Interviewer: One tyrosine stands out on a strand of our target, bacterial dihydroneopterin aldolase, with a helix nearby. The binder is a nanobody, numbered sequentially along its chain rather than by an antibody scheme.

The target sequence: MIEFDINGIKLYGFHGLYERERELGQFFKIDISYIMKKGKPYPDYTEVIKTATDVFLEHKYHYLEDVADALCDKILSLFHVESVKIRVTKLHPPLNIDVENVSCTVEKRK

The starting nanobody: QVQLQESGGGLVQAGGSLRLSCAASGHTFSLKSVGWFRQAPGKEREFVGAILLISGLTSYADSVKDRFTISRDNAKNTVYLEMNNLKPEDTAVYYCAAVEFYSLSPRALAAADYWGQGTQVTVSS

Predicted starting complex, target first:
């Protein structure tokens, strides 16, 4: 079983439940893990990154869960992997709460 | 450690075309997105468009949509701005800006650490 990890894709985006998040934007991080399918060519990880950045930047979502879910679905549809796990993090959430960040992880299998 | 240099500006008649280049040198592997901005005399700097270097995905300001095209040649570390059907209101100094994160956002690119010196575009009526 081979796991491939892509960590620390940094993006500026407009996802969030609050109007100020969708209007002003904030920094996000995407971490991707996938399990390679035996007997199939390994995915080109630069194409995985390209797919993730395009999906992330082409849409606006209210919930981190929906961003991560859409990323999982797209990666599963385009690449020969057994499973994919996506963690989407708001690096500096605009909250009046003492937390470092917030994140959502979604994992999907074929 | 990254230097940006615009070129290709000049004088052109209304309805004409011009292609600008933004050449990057130095530590260019860190760059993820490039934006084009312009500033006319007495006006604030205005977003023109942006490109993701990895995919070529672009976004444009409404005022230039369908007339301007941004492209890149990653082998040459160069981003292009193709300007068609130019109008006198396109007269400005054009700047490229680069960031080390993925974004097509005017706000994020306006806060870039790396800027070129600008190239003058003048559109005569």
């Amino acid at each position: 079983m081979i796991e491939f990890d892509i960590n620390g894709i940094k993006l500026y985006g407009f996802h969030g439940l609050y109007e100020r998040e969708r209007e002003l934007g904030q920094f996000f991080k995407i971490d991707i893990s996938y399990i390679m399918k035996k007997g199939k060519p390994y995915p080109d990880y630069t194409e995985v990154i390209k797919t993730a950045t395009d999906v992330f930047l082409e849409h606006k979502y209210h919930y981190l869960e929906d961003v991560a879910d859409a990323l999982c679905d797209k990666i599963l549809s385009l690449f020969h992997v057994e499973s994919v796990k996506i963690r989407v993090t708001k690096l500096h959430p605009p909250l009046n709460i003492d937390v470092e960040n917030v994140s959502c992880t979604v994992e999907k299998r074929k | 450690q990254v230097q940006l240099q615009e070129s290709g500006g000049g004088l052109v008649q209304a309805g004409g075309s011009l292609r600008l280049s933004c050449a990057a040198s130095g530590h260019t592997f860190s760059l993820k997105s490039v934006g084009w901005f312009r500033q006319a005399p007495g006006k604030e700097r205005e977003f023109v468009g942006a490109i993701l270097l990895i995919s070529g995905l672009t976004s444009y300001a409404d005022s230039v949509k369908d007339r301007f095209t941004i492209s890149r040649d990653n082998a040459k570390n160069t981003v292009y701005l193709e300007m068609n059907n130019l109008k006198p209101e396109d007269t400005a100094v054009y700047y490229c800006a680069a960031v080390e994160f993925y974004s097509l956002s005017p706000r994020a690119l306006a806060a870039a650490d790396y800027w070129g010196q600008g190239t003058q575009v003048t559109v005569s009526s």

How do they meet?

Designer: That tyrosine is the target's Tyr12. The binder's CDR3 loop lies along its strand, while CDR2 faces the helix running from Thr46 to Glu58. Every structure and binding effect we discuss is computed, and none is measured.

Interviewer: What does L52M do in CDR2?

Designer: It is predicted to diminish binding sharply. The binder's Leu52 rests against the target's Leu57, and with methionine no reliable complex emerges. Both are hydrophobic, so leucine's branched shape may matter.

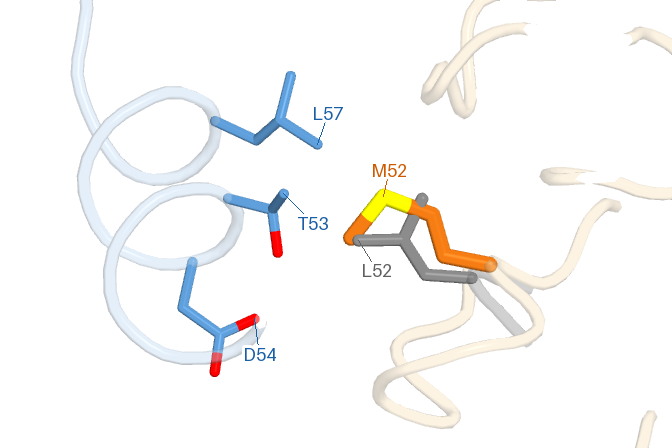
L52M near the target's Thr53, Asp54 and Leu57, with the old side chain gray, the new one orange and target residues blue. Only one of the repeated predictions is pictured each time, with dashes for its possible hydrogen bonds; the text goes by what most predictions agree on, which may be fewer bonds.

Interviewer: And L57K in CDR2 with S105A in CDR3?

Designer: This pair is predicted to boost binding and enters the parent sequence, the best design so far. The binder's Leu57 lies against the target's acidic Asp54 and Glu58; lysine only grazes them, but offers a complementary charge. Alanine keeps serine's contact with the target's Phe14. Either swap could be responsible.

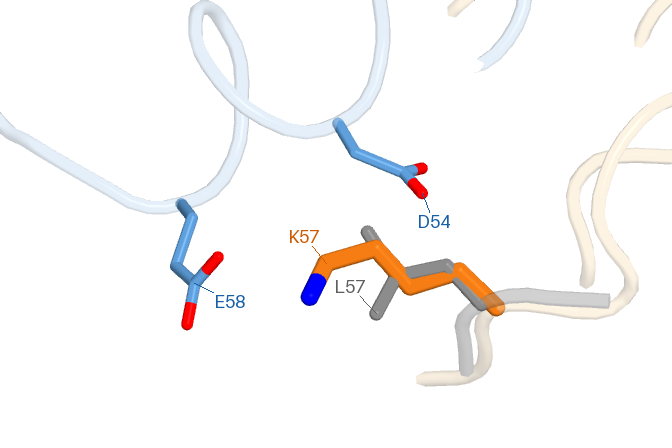
L57K beside the target's Asp54 and Glu58.

Interviewer: What about S103R in CDR3?

Designer: Severe damage is predicted. Ser103 sits against the target's Tyr12, and the arginine variant finds no convincing placement, perhaps for lack of room.

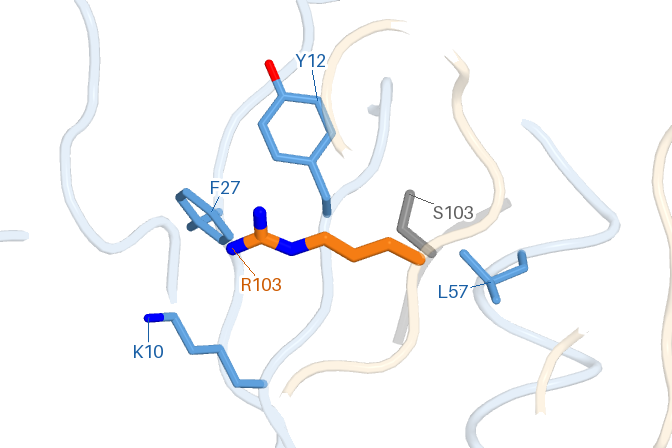
S103R overlaid on the parent pose, near the target's Tyr12 and Phe27.

Interviewer: Suppose CDR2 takes S55Y and K57H.

Designer: Together they are predicted to be very damaging. Ser55 hydrogen-bonds to the target's Asp54, with Lys57 close to the same acid. Two rings replace a small donor and a positive charge, and the docking becomes uncertain.

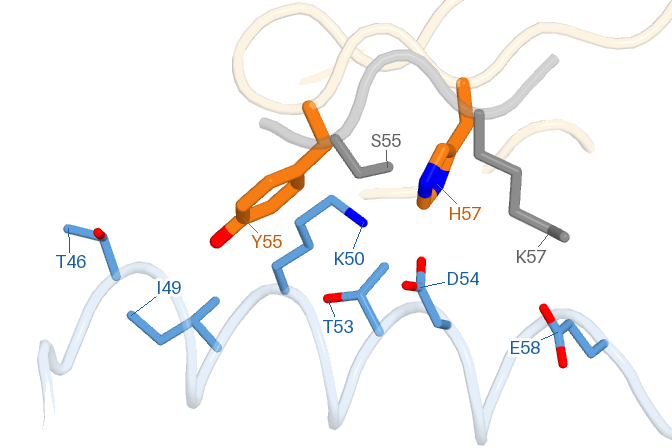
S55Y and K57H near the target's Lys50, Asp54 and Glu58.

Interviewer: How do I54S in CDR2 and A105P fare?

Designer: They are predicted to diminish binding greatly. The binder's Ile54 covers the target's Thr46, Ile49 and Lys50, while Ala105 touches Phe14. Serine offers less hydrophobic surface and proline constrains the backbone; either might explain why no dependable model forms.

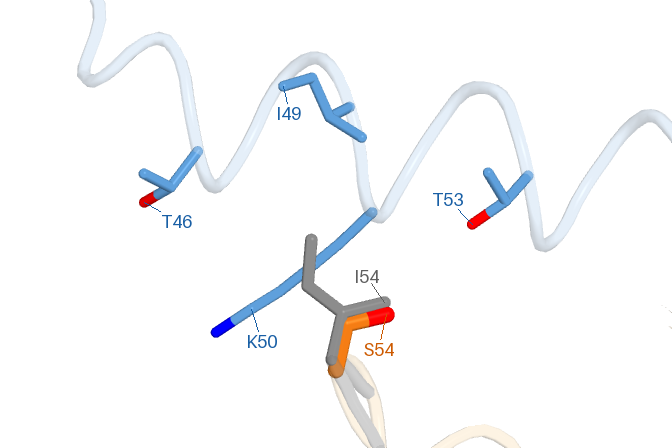
I54S by the target's Thr46, Ile49 and Lys50.

Interviewer: What happens with A108F in CDR3?

Designer: That swap is predicted to be highly damaging. Ala108 nestles against the target's Tyr12, whereas phenylalanine leaves the binding mode unresolved. A second ring probably crowds the spot.

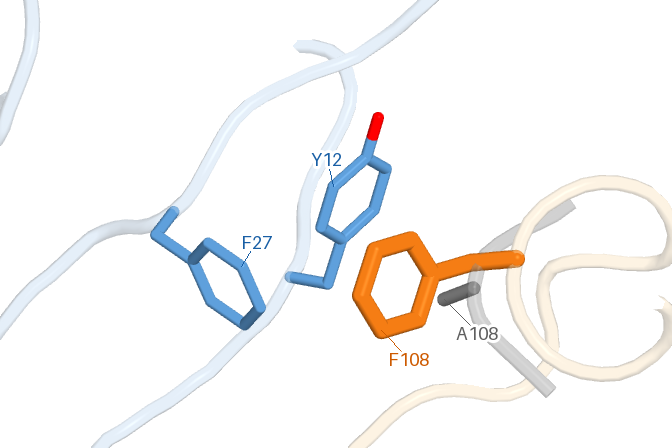
A108F near the target's Tyr12 and Phe27.

Interviewer: And F101L in the same loop?

Designer: It is predicted to diminish binding steeply. Phe101 spans the target's Lys10, Tyr12 and Phe27, and leucine yields no trustworthy arrangement. A broad, flat ring seems to suit those aromatic neighbours better.

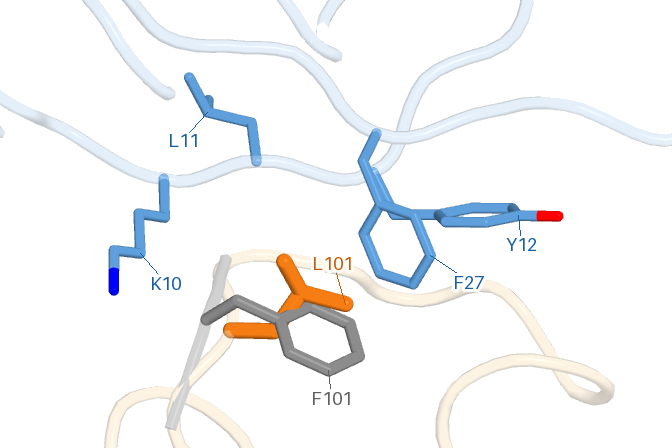
F101L facing the target's Lys10, Tyr12 and Phe27.

Interviewer: Next door, what about Y102P?

Designer: Heavy damage is predicted. Tyr102 contacts the target's Ile9, Leu11 and Thr53, and its backbone hydrogen-bonds to those of Lys10 and Tyr12. Proline lacks both the aromatic ring and the backbone NH, which plausibly explains why the complex can't be modelled reliably.

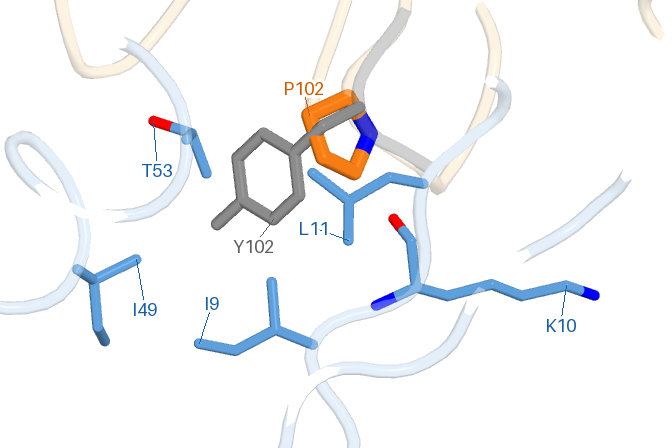
Y102P overlaid on the parent pose, near the target's Ile9, Leu11 and Thr53.

Interviewer: How does S103D come out?

Designer: It is predicted to be strongly damaging. Serine's contact with the target's Tyr12 gives way to an uncertain placement. With arginine also faring badly, this spot may dislike either charge.

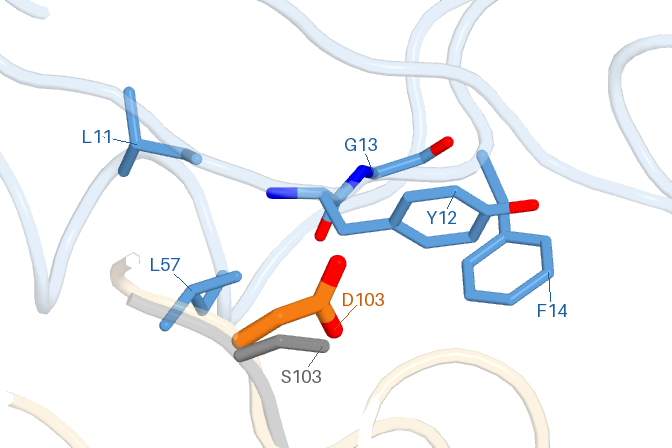
S103D overlaid on the parent pose, near the target's Tyr12 and Phe14.

Interviewer: Take I54L with F101T.

Designer: The combination is predicted to diminish binding drastically. Leucine reshapes the side chain on the target's helix, and threonine removes the ring from beside its Tyr12 and Phe27. No clear docking results. F101L makes me suspect the lost ring, but this step can't separate them.

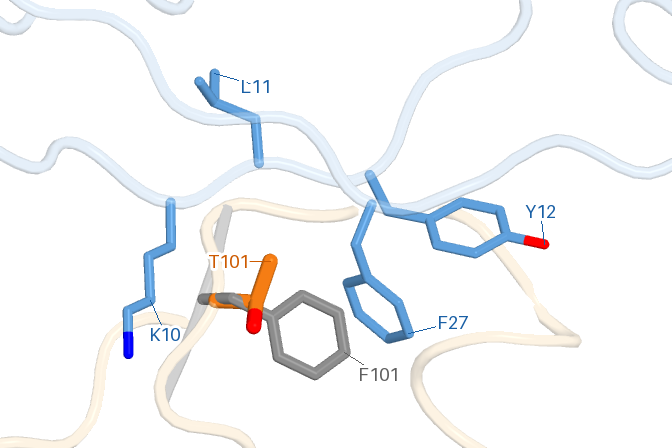
F101T beside the target's Lys10, Tyr12 and Phe27.

Interviewer: What about A105M?

Designer: It is predicted to diminish binding, so alanine stays. Methionine still touches the target's Phe14, and the binder's Ser103 even gains a hydrogen bond to the target's Tyr12 backbone. The contacts don't explain the loss.

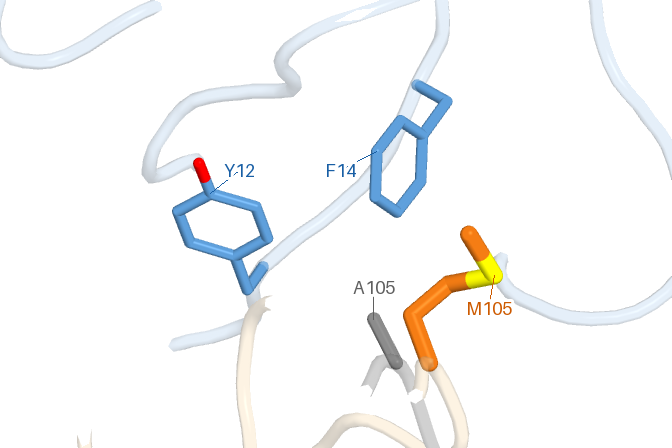
A105M near the target's Tyr12 and Phe14.

Interviewer: And I54F with S103E?

Designer: That step is predicted to be badly damaging. A larger ring replaces isoleucine against the target's helix, and a charge replaces serine by its Tyr12. No credible complex forms, which fits the other charged swaps at 103 but leaves phenylalanine's share unknown.

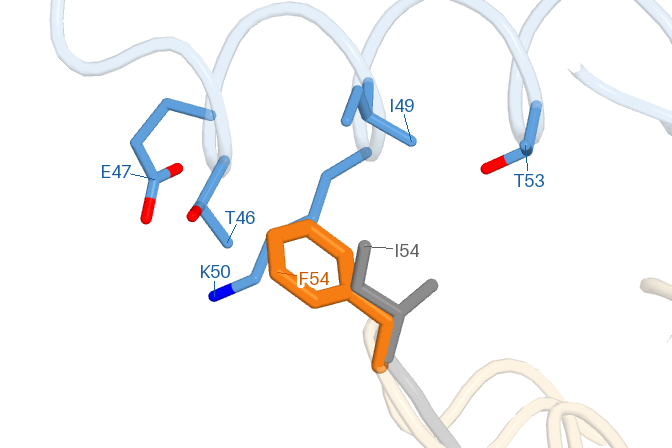
I54F overlaid on the parent pose, near the target's Thr46, Ile49 and Lys50.

Interviewer: What do S103T and R107P do in CDR3?

Designer: They are predicted to be advantageous, and both join the parent sequence. Threonine keeps serine's packing on the target's Tyr12 and adds a hydrogen bond to its backbone. Proline gives up arginine's contact with the target's Leu24, though it may stiffen the loop. The binder's Lys57 also settles onto the target's Asp54, and Ala105 reaches Tyr12. The credit can't be divided.

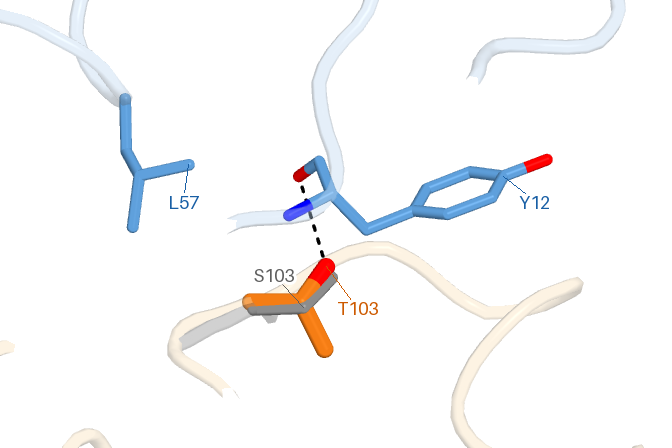
S103T beside the target's Tyr12 and Leu57.

Interviewer: How about I54V with F101I?

Designer: These are predicted to diminish binding. Valine keeps the target's Lys50 but loses its Ile49; isoleucine at 101 keeps Lys10 and Phe27 but loses Tyr12. Both smaller side chains cover less of the target, and either loss could count.

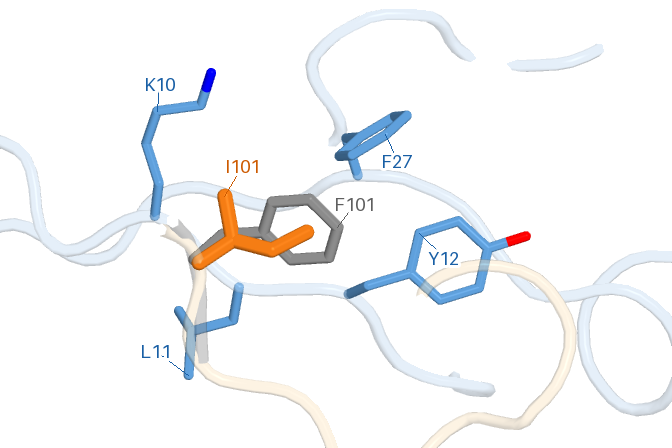
F101I near the target's Lys10, Tyr12 and Phe27.

Interviewer: What follows from L52K?

Designer: It is predicted to be deeply damaging. Lysine brings a charge where leucine meets the target's Leu57, and the binder has no settled position. Like methionine, it also lacks leucine's branching.

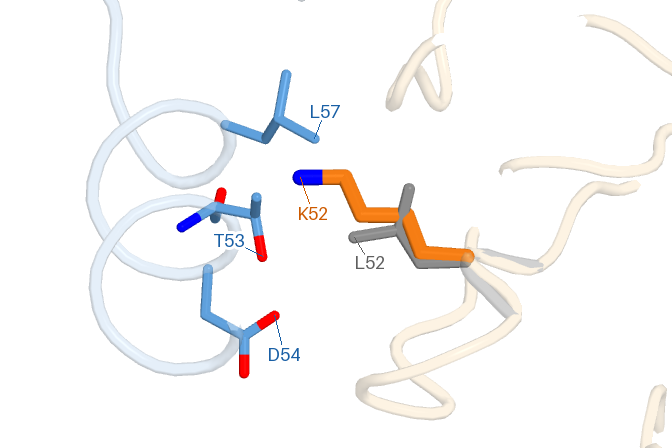
L52K overlaid on the parent pose, near the target's Asp54 and Leu57.

Interviewer: And S55A with T103N?

Designer: The pair is predicted to diminish binding severely. Ser55 touches the target's Lys50 and hydrogen-bonds to its Asp54, a bond alanine cannot make. Asparagine is polar, but may not reproduce threonine's fit against the target's Tyr12. The modelled complex is too uncertain to say more.

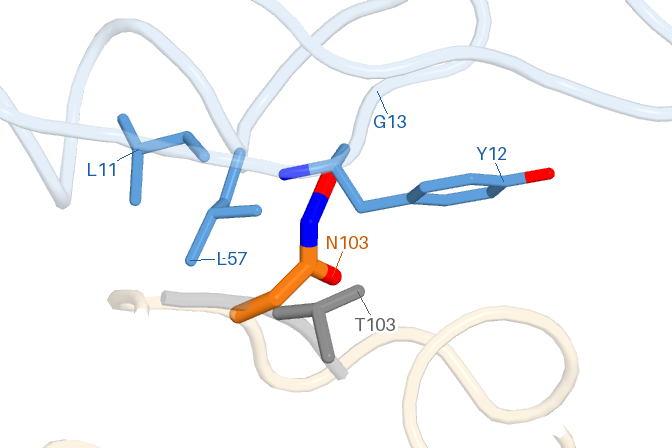
T103N near the target's Leu11, Tyr12 and Gly13.

Interviewer: Consider Y102H with A108D.

Designer: Major damage is predicted, with no well-defined complex. Histidine could keep the backbone bonds, but offers the target's Ile9 and Leu11 a smaller, more polar ring. Aspartate puts a charge where alanine meets its Tyr12. Either could be costly.

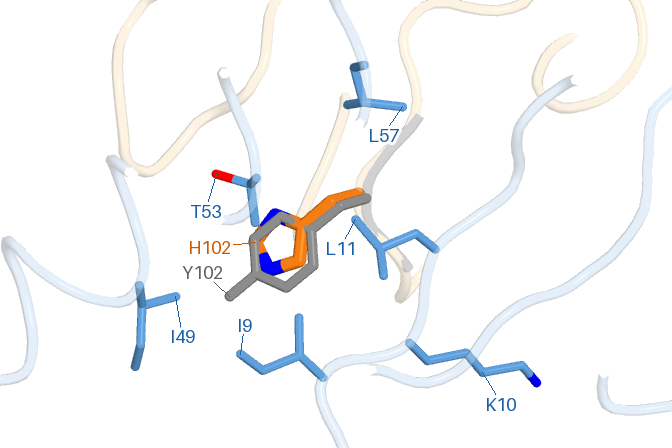
Y102H overlaid on the parent pose, near the target's Ile9, Leu11 and Thr53.

Interviewer: What does L104Y do in CDR3?

Designer: It is predicted to boost binding and is carried forward. Leu104 only brushes the target's Leu57, whereas tyrosine lies firmly against it, probably filling spare room. The binder's Lys57 gains a salt bridge to the target's Asp54, while Ser55 loses its hydrogen bond there, so that bond appears dispensable here.

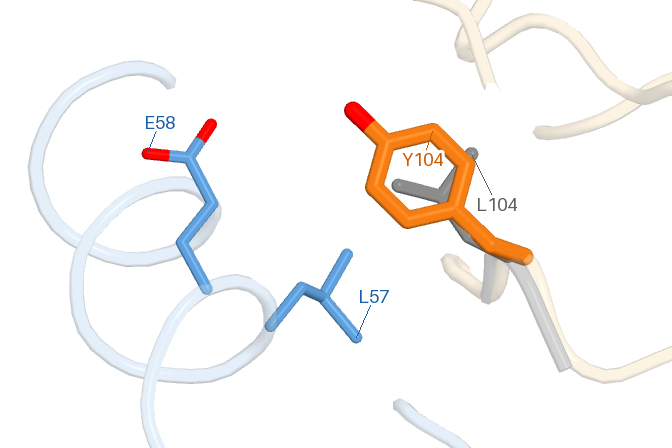
L104Y beside the target's Leu57 and Glu58.

Interviewer: And L52P with T103H?

Designer: They are predicted to be extremely damaging, so the parent sequence stands. Proline replaces the leucine touching the target's Leu57, and a bulky ring replaces the threonine bonded to its Tyr12 backbone. Either may account for the lack of a believable pose.

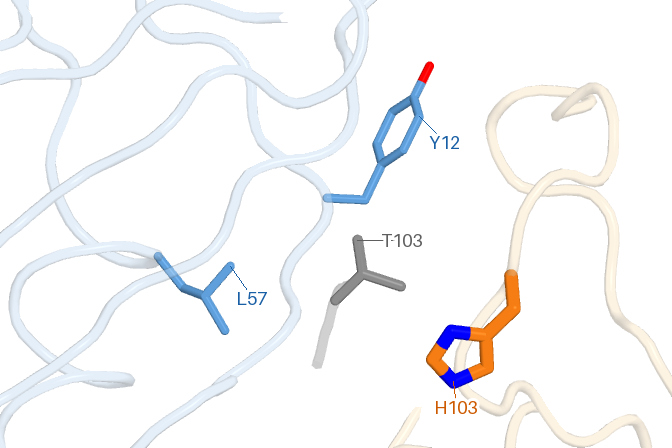
T103H overlaid on the parent pose, near the target's Tyr12 and Leu57.

Interviewer: Which design comes out best overall?

Designer: The one carrying L57K, S103T, L104Y, S105A and R107P. It is predicted to bind far better than the start, with a confidently modelled interface.

Its sequence: QVQLQESGGGLVQAGGSLRLSCAASGHTFSLKSVGWFRQAPGKEREFVGAILLISGKTSYADSVKDRFTISRDNAKNTVYLEMNNLKPEDTAVYYCAAVEFYTYAPPALAAADYWGQGTQVTVSS

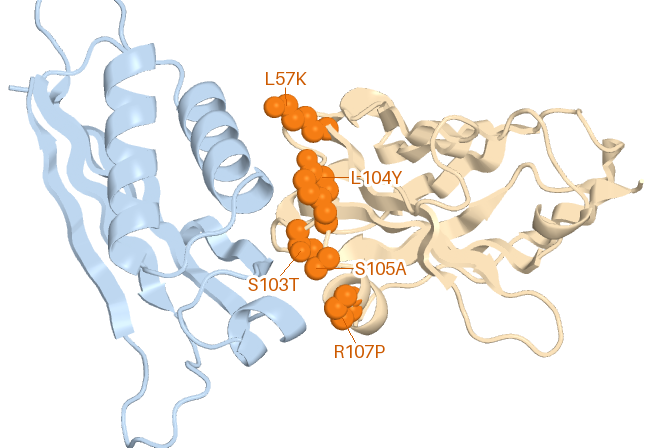
The final complex, with the target pale blue, the binder pale orange and changed side chains as orange spheres.

Interviewer: So what does this target want from a binder?

Designer: Along the strand, the predictions favor aromatic rings at binder positions 101 and 102: phenylalanine over the target's Lys10, Tyr12 and Phe27, and tyrosine against Ile9 and Leu11, its backbone pairing with the strand. Around the target's Tyr12 and Phe14 they favor small, uncharged side chains: threonine at 103 and alanine at 105 and 108.

On the helix, they favor the binder's Leu52 and Tyr104 against the target's Leu57, with Ile54 and a small Ser55 by the target's Lys50. The binder's Lys57 forms modelled salt bridges with the acidic Asp54 and Glu58, though its benefit is never isolated.

They argue against charge or bulk at 103, large side chains at 105 and 108, losing either ring at 101 or 102, and replacing Leu52, even with something as similar as methionine.